# Minibinder mutations against a bacterial gamma-butyrobetaine hydroxylase-like domain

The target is a bacterial gamma-butyrobetaine hydroxylase-like N-terminal domain-containing protein.

Target sequence: MGMSEEPKKKMEESEMTPSDVKQVDESTLGITWPDGHESVYPVKLLREKCPCAHCIDEWTGEKKIKPGMIPDTIRPLKIKAVGLYALQFDWNDGHSTGLYPYELLRRLCQCGECKTQNAA

Starting binder: SEYAAEFRRAGVSERGRSLFEALAVFAENQPMPAERARRRDRRMDEMAREFARFVRERRPSEAEQRAFLRRKFREMMRELGMPRSGENFLRYL

Modelled complex:
Amino acid sequence: MGMSEEPKKKMEESEMTPSDVKQVDESTLGITWPDGHESVYPVKLLREKCPCAHCIDEWTGEKKIKPGMIPDTIRPLKIKAVGLYALQFDWNDGHSTGLYPYELLRRLCQCGECKTQNAA
Amino acid sequence: SEYAAEFRRAGVSERGRSLFEALAVFAENQPMPAERARRRDRRMDEMAREFARFVRERRPSEAEQRAFLRRKFREMMRELGMPRSGENFLRYL
């Protein structure tokens, strides 16, 4: 049983506003969730997982970003909260159409526990 | 934005206003031809007016406000030919 997990989380996950969002370093974003869980993301991963229609084919759902397309030097220039629901990133490659709901960011958490849970 | 005052006058909750903002930003970010973008803008404006009216007349809970916006947004995205993008975004809200 998770210490901070609650069984009725659909509404809370859709309204899941982090208690903290910070760049841990130039290539790493950190998010602290309301339940106290902490997620750390390489910013390159977030750019590769951009959910916008420039990056995801509307008809097939296939990712348009291929391995190797996003350089290791990718960095966010600006990160903006959009209401209570999402972050929007302006990237140094000029890409600025990515809107990442907090629930998506939560599902992208790279820790072992979250990877096991989300793979199911 | 031009909708914020109308939403507050109608009694839309902060969460309802925030949700509408997220839907609007998402829709604005989608690539589409100029004609479709104009139709999107008209539909977003119509959705805002319908939402404000719904809240003013029916005094819905936050959950009912959320359900209204999700339904209208889904309909708009289907009409614009982007049902997958619309559903994927809503899945995370």

All structures and effects here are computed, with outcomes drawn from predicted interface scores rather than experiments.

## 1. N29L and R91Q

Binder Asn29, in helix 2, packs against target Thr97 and hydrogen-bonds to its backbone. Binder Arg91, in helix 5, lies near target Arg107.

The candidate scores above the starting design and becomes the parent sequence. Leu29 gives up the hydrogen bond but packs against target Gln88 as well as Thr97. Gln91 makes no lasting contact, and binder Glu21 eases off target Val82. Added nonpolar packing and relief of repulsion between the arginines could each explain the gain.

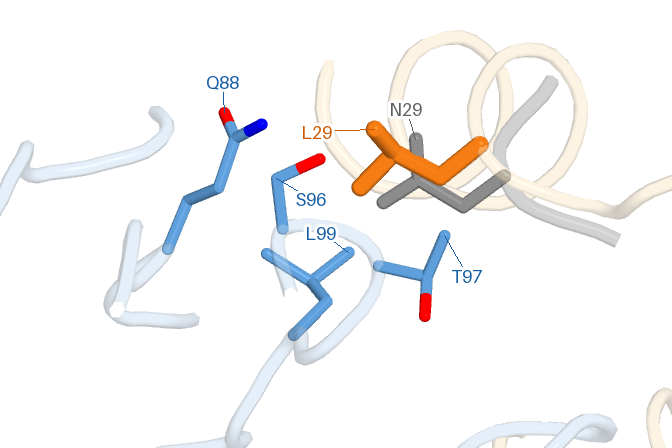
N29L near target Gln88, Ser96, Thr97 and Leu99, with the old side chain gray, the new one orange and target residues blue. In every panel, a dashed line is a polar contact in that particular model; only those that persist from model to model count as bonds in the text.

## 2. L19F and F26K

Both mutations fall in binder helix 2, where Leu19 rests on target Tyr85 and Phe26 on target Leu99.

This pair scores above the parent sequence and replaces it, so all four mutations carry forward. The partners stay the same, leaving the gain unexplained by contacts alone. Phe19 may suit the tyrosine ring better, while Lys26 can lay its hydrocarbon stem against Leu99 and still offer its charge to water.

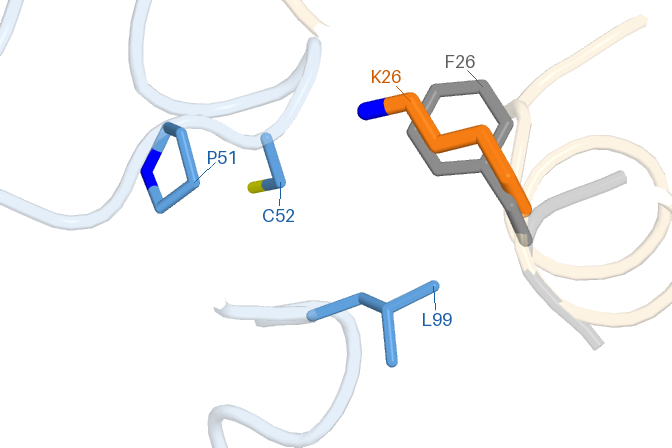
F26K with target Pro51, Cys52 and Leu99.

## 3. S18L and A22S

Binder Ser18 hydrogen-bonds to the backbone of target Leu84 and packs against Leu84 and Tyr85. One helical turn along, Ala22 grazes target Val82, Tyr85 and Leu99.

The result is far below the parent sequence. Leu18 contacts target Gly83 and Leu84, and Ser22 meets Tyr85. Leucine's side chain cannot hydrogen-bond, and serine brings a hydroxyl into largely nonpolar surroundings, so either mutation could be costly.

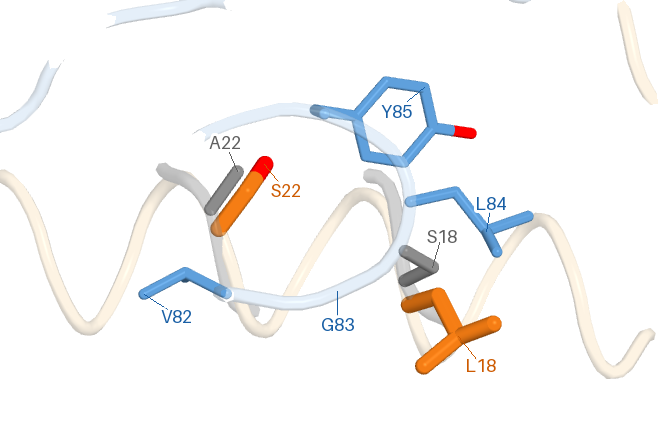
S18L and A22S beside target Val82, Gly83, Leu84 and Tyr85.

## 4. R66K and Y92N

Arg66, in binder helix 4, only brushes target Tyr85. Tyr92, in helix 5, lies across target Pro101, Glu103 and Leu104.

Together the mutations score below the parent sequence. Lys66 packs against and hydrogen-bonds to Tyr85, and Asn92 hydrogen-bonds to target Arg107. However, position 92 loses Glu103, and binder Lys26 leaves target Leu99. The new polar bonds may not repay the loss of a broad aromatic surface.

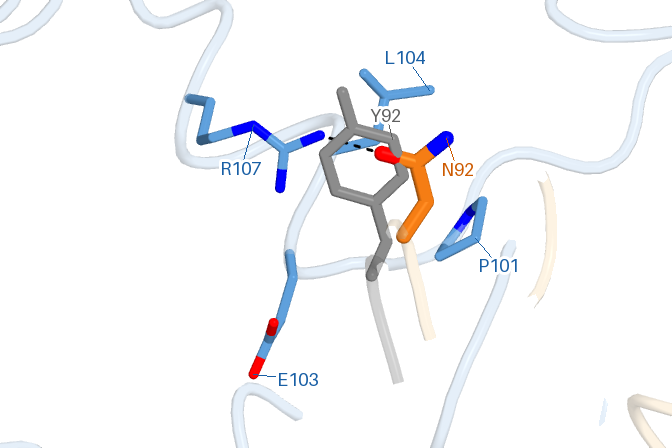
Y92N with target Pro101, Glu103, Leu104 and Arg107.

## 5. S18D and P31R

Charges replace binder Ser18, the backbone partner of target Leu84, and Pro31, a loop residue nestled against target Ala53 and His54.

The candidate scores far below the parent sequence, and its placement on the target is too uncertain to assign contacts. Aspartate normally cannot donate a hydrogen bond as serine does, and a long, flexible arginine may be a poor substitute for compact proline.

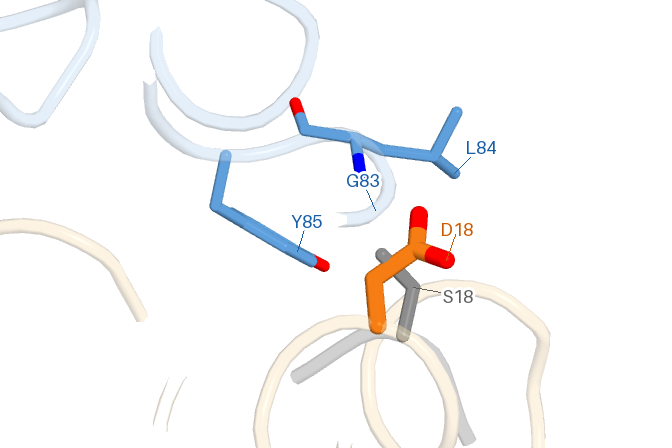
S18D near target Gly83, Leu84 and Tyr85, with the variant superimposed on the earlier design's pose.

## 6. S18K and A22L

Both small residues grow: binder Ser18, which sits against target Leu84 and Tyr85, and Ala22, at the edge of target Val82, Tyr85 and Leu99.

Scoring far below the parent sequence, this candidate yields no reliable bound arrangement. Two larger side chains on the same face of helix 2 may keep it from settling against the target.

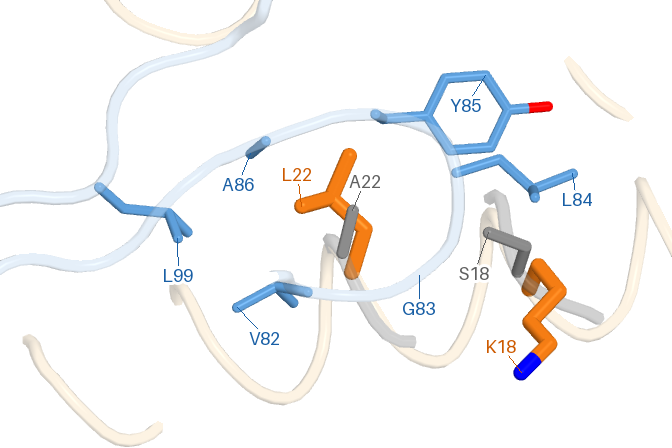
A22L and S18K among target Val82, Gly83, Leu84, Tyr85, Ala86 and Leu99.

## 7. F19A and S85G

Binder Phe19 packs against target Tyr85. Binder Ser85, in helix 5, hydrogen-bonds to target Glu58 through both backbone and side chain.

The score falls below that of the parent sequence. Ala19 still reaches Tyr85, but Gly85 hardly meets Glu58. Binder Arg84 loses its own backbone's bond to Glu58 and its packing on Glu58 and Gly61. Binder Pro83 and Arg84 now meet target Trp59, and Arg66 meets Tyr85, apparently too little to offset the lost bonds and ring.

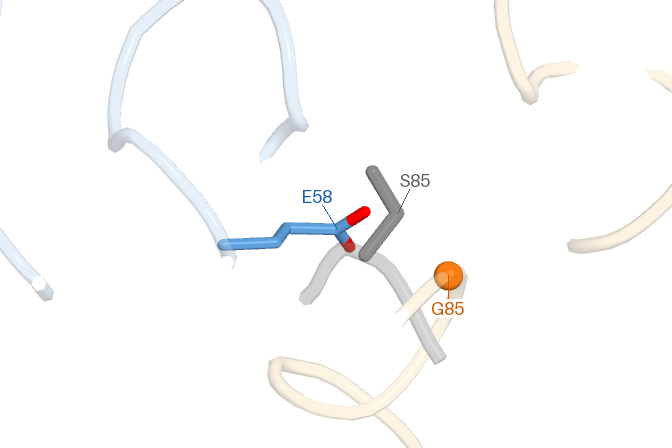
S85G at target Glu58, with the old binder superimposed on the new pose.

## 8. E21M and P31M

Methionine replaces binder Glu21, which skims target Val82 and Gly83, and Pro31, which contacts target Ala53 and His54.

This candidate comes in below the parent sequence. Met21 packs against Val82, but Met31 keeps only His54, and the backbone of binder Arg84 loses its bond to target Glu58. Proline's rigid ring may help hold its loop in a shape that fits the target.

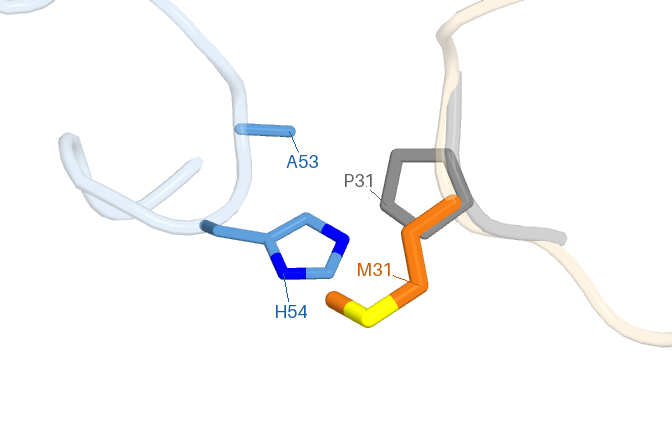
P31M beside target Ala53 and His54.

## 9. F19V and G81Q

Binder Phe19 lies against target Tyr85, while Gly81, in the loop before helix 5, is in marginal contact with target Glu58.

The mutations put the candidate far below the parent sequence. Val19 retains Tyr85, Gln81 brushes target Glu58 and Trp59, and binder Pro83 gains Trp59. These contacts do not explain so large a drop. Valine is less suited to helices, and the loop may need a backbone conformation that glycine adopts more easily.

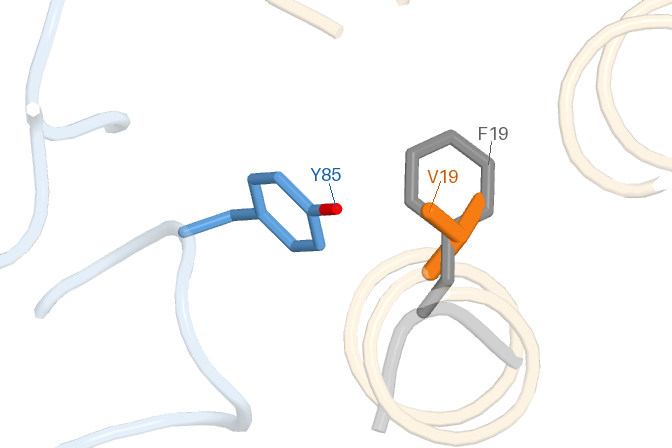
F19V next to target Tyr85.

## 10. L29K and R66E

Binder Leu29 packs against target Thr97, and Arg66 sits at the fringe of target Tyr85.

The pair scores far below the parent sequence. Lys29 keeps Thr97 and Glu66 hydrogen-bonds to Tyr85, but the side chain of binder Ser85 loses its bond to target Glu58. That loss may contribute, as may the cost of partly burying a charge at position 29.

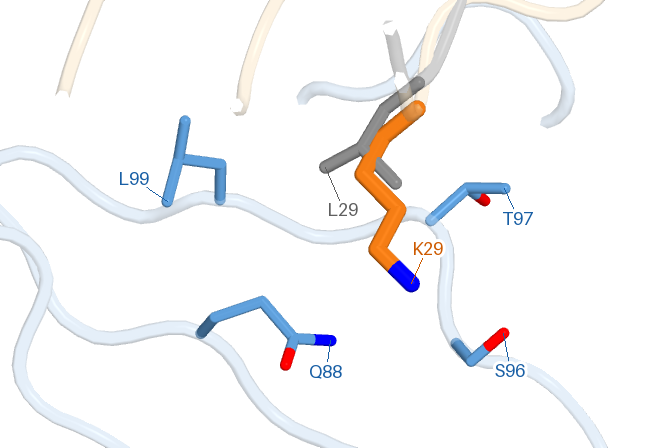
L29K among target Gln88, Ser96, Thr97 and Leu99.

## 11. R66I and N88S

These binder residues are both peripheral: Arg66 grazes target Tyr85, and Asn88, in helix 5, grazes target Ile56.

The candidate scores below the parent sequence. Ile66 stays just within reach of Tyr85, and Ser88 has no persistent partner. Such small contact changes offer little explanation, though the original residues may support the binder's own structure.

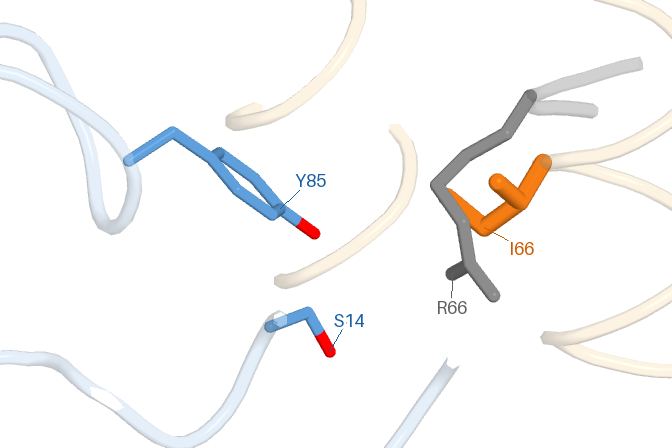
R66I with target Ser14 and Tyr85.

## 12. S18D and Y92F

Binder Ser18, hydrogen-bonded to target Leu84, becomes acidic. Tyr92, resting on target Pro101, Glu103 and Leu104, loses its hydroxyl.

The outcome is a score below the parent sequence. Asp18 packs against target Gly83, Leu84 and Tyr85 without the hydrogen bond, while Phe92 keeps tyrosine's partners and adds target Arg107. The missing bond is a plausible cause. Because Asp18 can be accommodated here, it probably does not alone account for the uncertain pose of candidate 5.

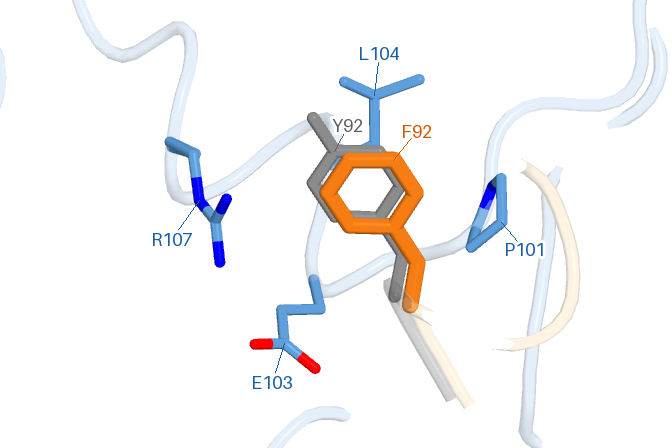
Y92F against target Pro101, Glu103, Leu104 and Arg107.

## 13. E21D and M82L

Binder Glu21 lightly touches target Val82 and Gly83. Binder loop residue Met82 does the same with target Ala53 and Glu58.

Although conservative, the mutations score below the parent sequence. Asp21 only grazes Val82, and Leu82 packs against Glu58 but no longer reaches Ala53. The contacts give no clear reason, though aspartate's weaker helix preference could play a part.

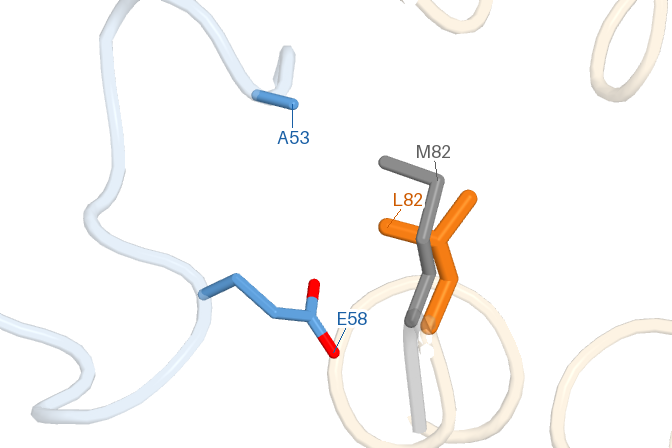
M82L near target Ala53 and Glu58.

## 14. A22E and R84I

Binder Ala22 borders target Val82, Tyr85 and Leu99. Binder Arg84 packs against target Glu58 and Gly61 and hydrogen-bonds to Glu58 in two ways, through its own backbone and to the glutamate's backbone.

This combination scores far below the parent sequence, with no dependable pose. Glu22 would bring a charge into a nonpolar patch, while branched Ile84 lacks arginine's reach and side-chain donors. Both contact regions may be disturbed at once.

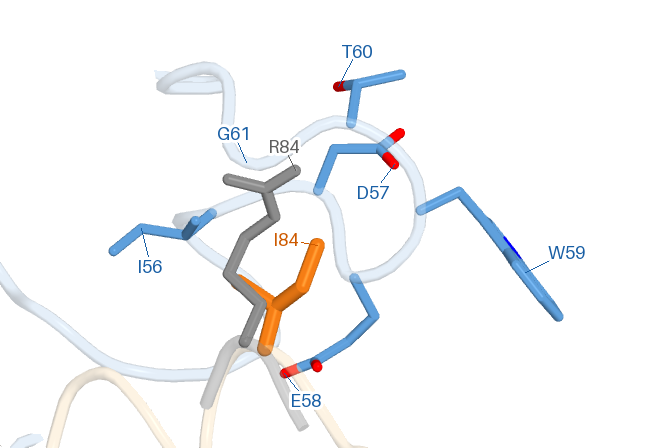
R84I beside the target loop from Ile56 to Gly61, including Glu58.

## 15. E21D and Y92D

Aspartate replaces binder Glu21, at the margin of target Val82 and Gly83, and Tyr92, which covers target Pro101, Glu103 and Leu104.

The candidate lands below the parent sequence. Asp21 again just brushes Val82. Asp92 forms a salt bridge with target Arg107 but retains packing only on Pro101. As with Asn92, a polar link to Arg107 seems not to replace the ring, although E21D may share the cost.

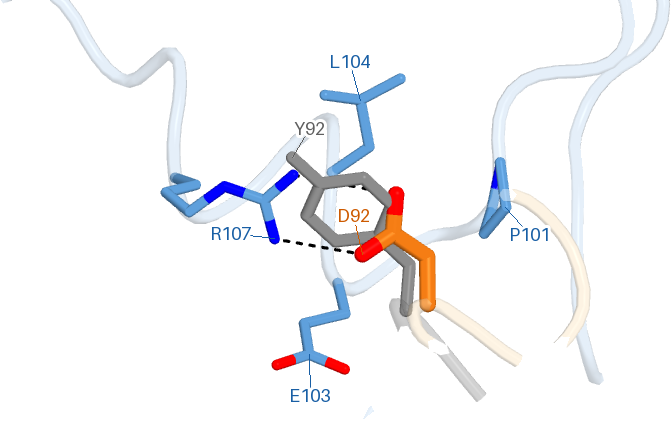
Y92D with target Pro101, Glu103, Leu104 and Arg107.

## 16. L29M and Y92F

Binder Leu29 contacts target Thr97, and Tyr92 contacts target Pro101, Glu103 and Leu104.

These mutations also score below the parent sequence. Met29 extends to target Gln88 and Leu99, and Phe92 adds target Arg107, so lost contacts cannot explain the result. Methionine's flexibility may carry a cost, or tyrosine's hydroxyl may suit the charged rim of its patch.

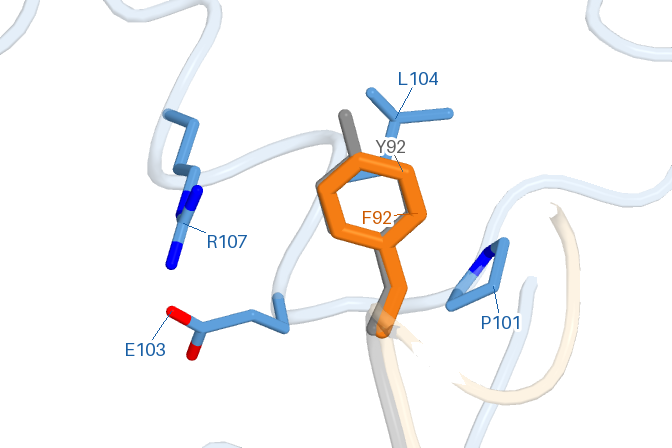
Y92F beside target Pro101, Glu103, Leu104 and Arg107.

## 17. F19A and Y92F

Two binder aromatics change: Phe19, on target Tyr85, and Tyr92, on target Pro101, Glu103 and Leu104.

The score is below that of the parent sequence. Ala19 keeps Tyr85 and Phe92 adds target Arg107. Binder Ser18 gains target Gly83, Arg66 gains Tyr85, and Gln30 hydrogen-bonds to target Glu58, but Arg84 loses its bonds and packing with Glu58. Arg84 also loosens in candidate 7, hinting that shrinking position 19 shifts how the whole binder sits.

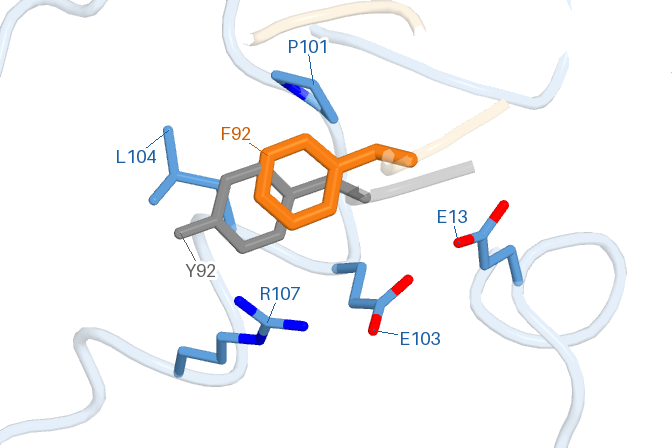
Y92F with target Glu13, Pro101, Glu103, Leu104 and Arg107.

## 18. Y92D and L93F

At the binder's C-terminus, Tyr92 packs against target Pro101, Glu103 and Leu104, and Leu93 against target Tyr85.

The candidate scores far below the parent sequence and cannot be placed on the target with confidence. Since Asp92 retains a pose in candidate 15, suspicion falls on the bulkier Phe93 or on altering both neighbors together.

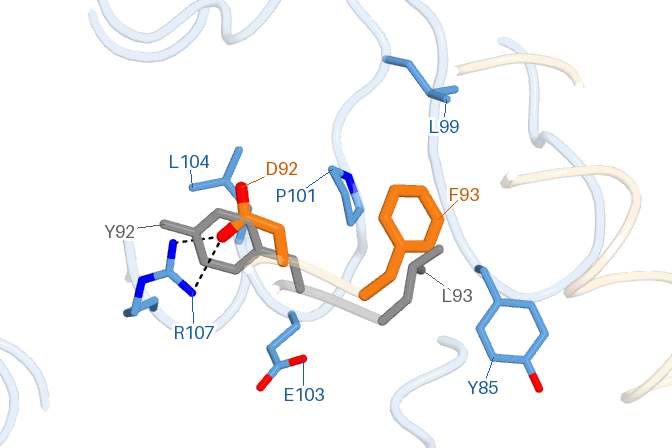
Y92D and L93F among target Tyr85, Leu99, Pro101, Glu103, Leu104 and Arg107.

## 19. R84Y and S85A

Binder Arg84 and Ser85 both hydrogen-bond to target Glu58, and Arg84 also packs against Glu58 and Gly61.

The pair scores below the parent sequence. Tyr84 packs against Glu58 and Ala85 grazes it, but their hydrogen bonds are gone, and binder Lys26 leaves target Leu99. Packing alone appears to be a poor match for this acidic residue.

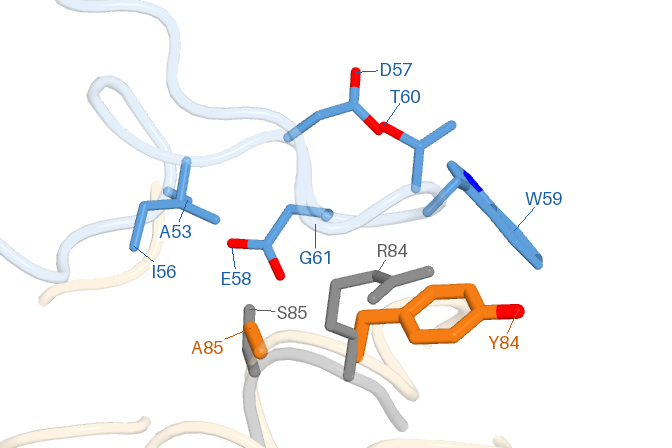
R84Y and S85A near target Ala53 and the Ile56 to Gly61 loop, including Glu58.

## What the predictions favor

The best design is candidate 2, carrying L19F, F26K, N29L and R91Q. It scores far above the starting design, with a confidently predicted interface.

Final binder: SEYAAEFRRAGVSERGRSFFEALAVKAELQPMPAERARRRDRRMDEMAREFARFVRERRPSEAEQRAFLRRKFREMMRELGMPRSGENFLQYL

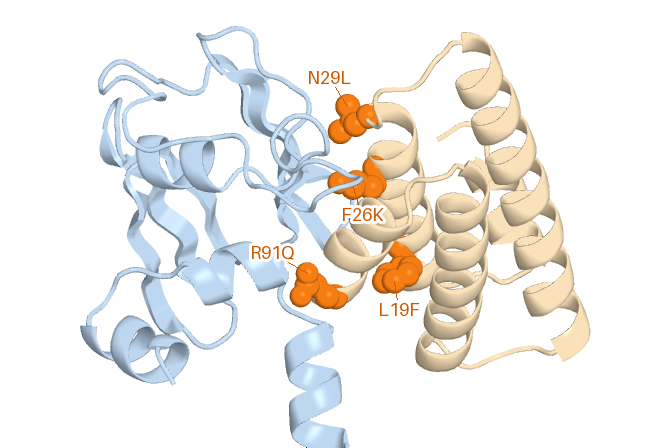
The final complex, with the target pale blue, the binder pale orange and side chains that differ from the start as orange spheres.

Mutations come in pairs throughout, so individual preferences remain inferences. Along binder helix 2, the predictions favor a small hydrogen-bonding serine at 18 for the backbone of target Leu84, an aromatic at 19 for Tyr85, alanine at 22, and leucine at 29 for Thr97. Binder Val25, Lys26, Phe89 and Leu93 supply hydrocarbon surface to target Val82, Tyr85, Leu99 and Pro101.

At the target's loops, the models prefer compact binder Pro31 against Ala53 and His54, and the hydrogen bonds of binder Arg84 and Ser85 to Glu58. Near the C-terminus, they favor binder Tyr92 across target Pro101, Glu103 and Leu104, with a neutral residue at 91 beside target Arg107.

For predicted binding, the changes to avoid are bulk or charge at binder positions 18 and 22, a smaller residue at 19, charge at 29, loss of the bonds to target Glu58, and trading the ring at 92 for a short polar side chain. Extra contacts elsewhere do not rescue the candidates that make these changes.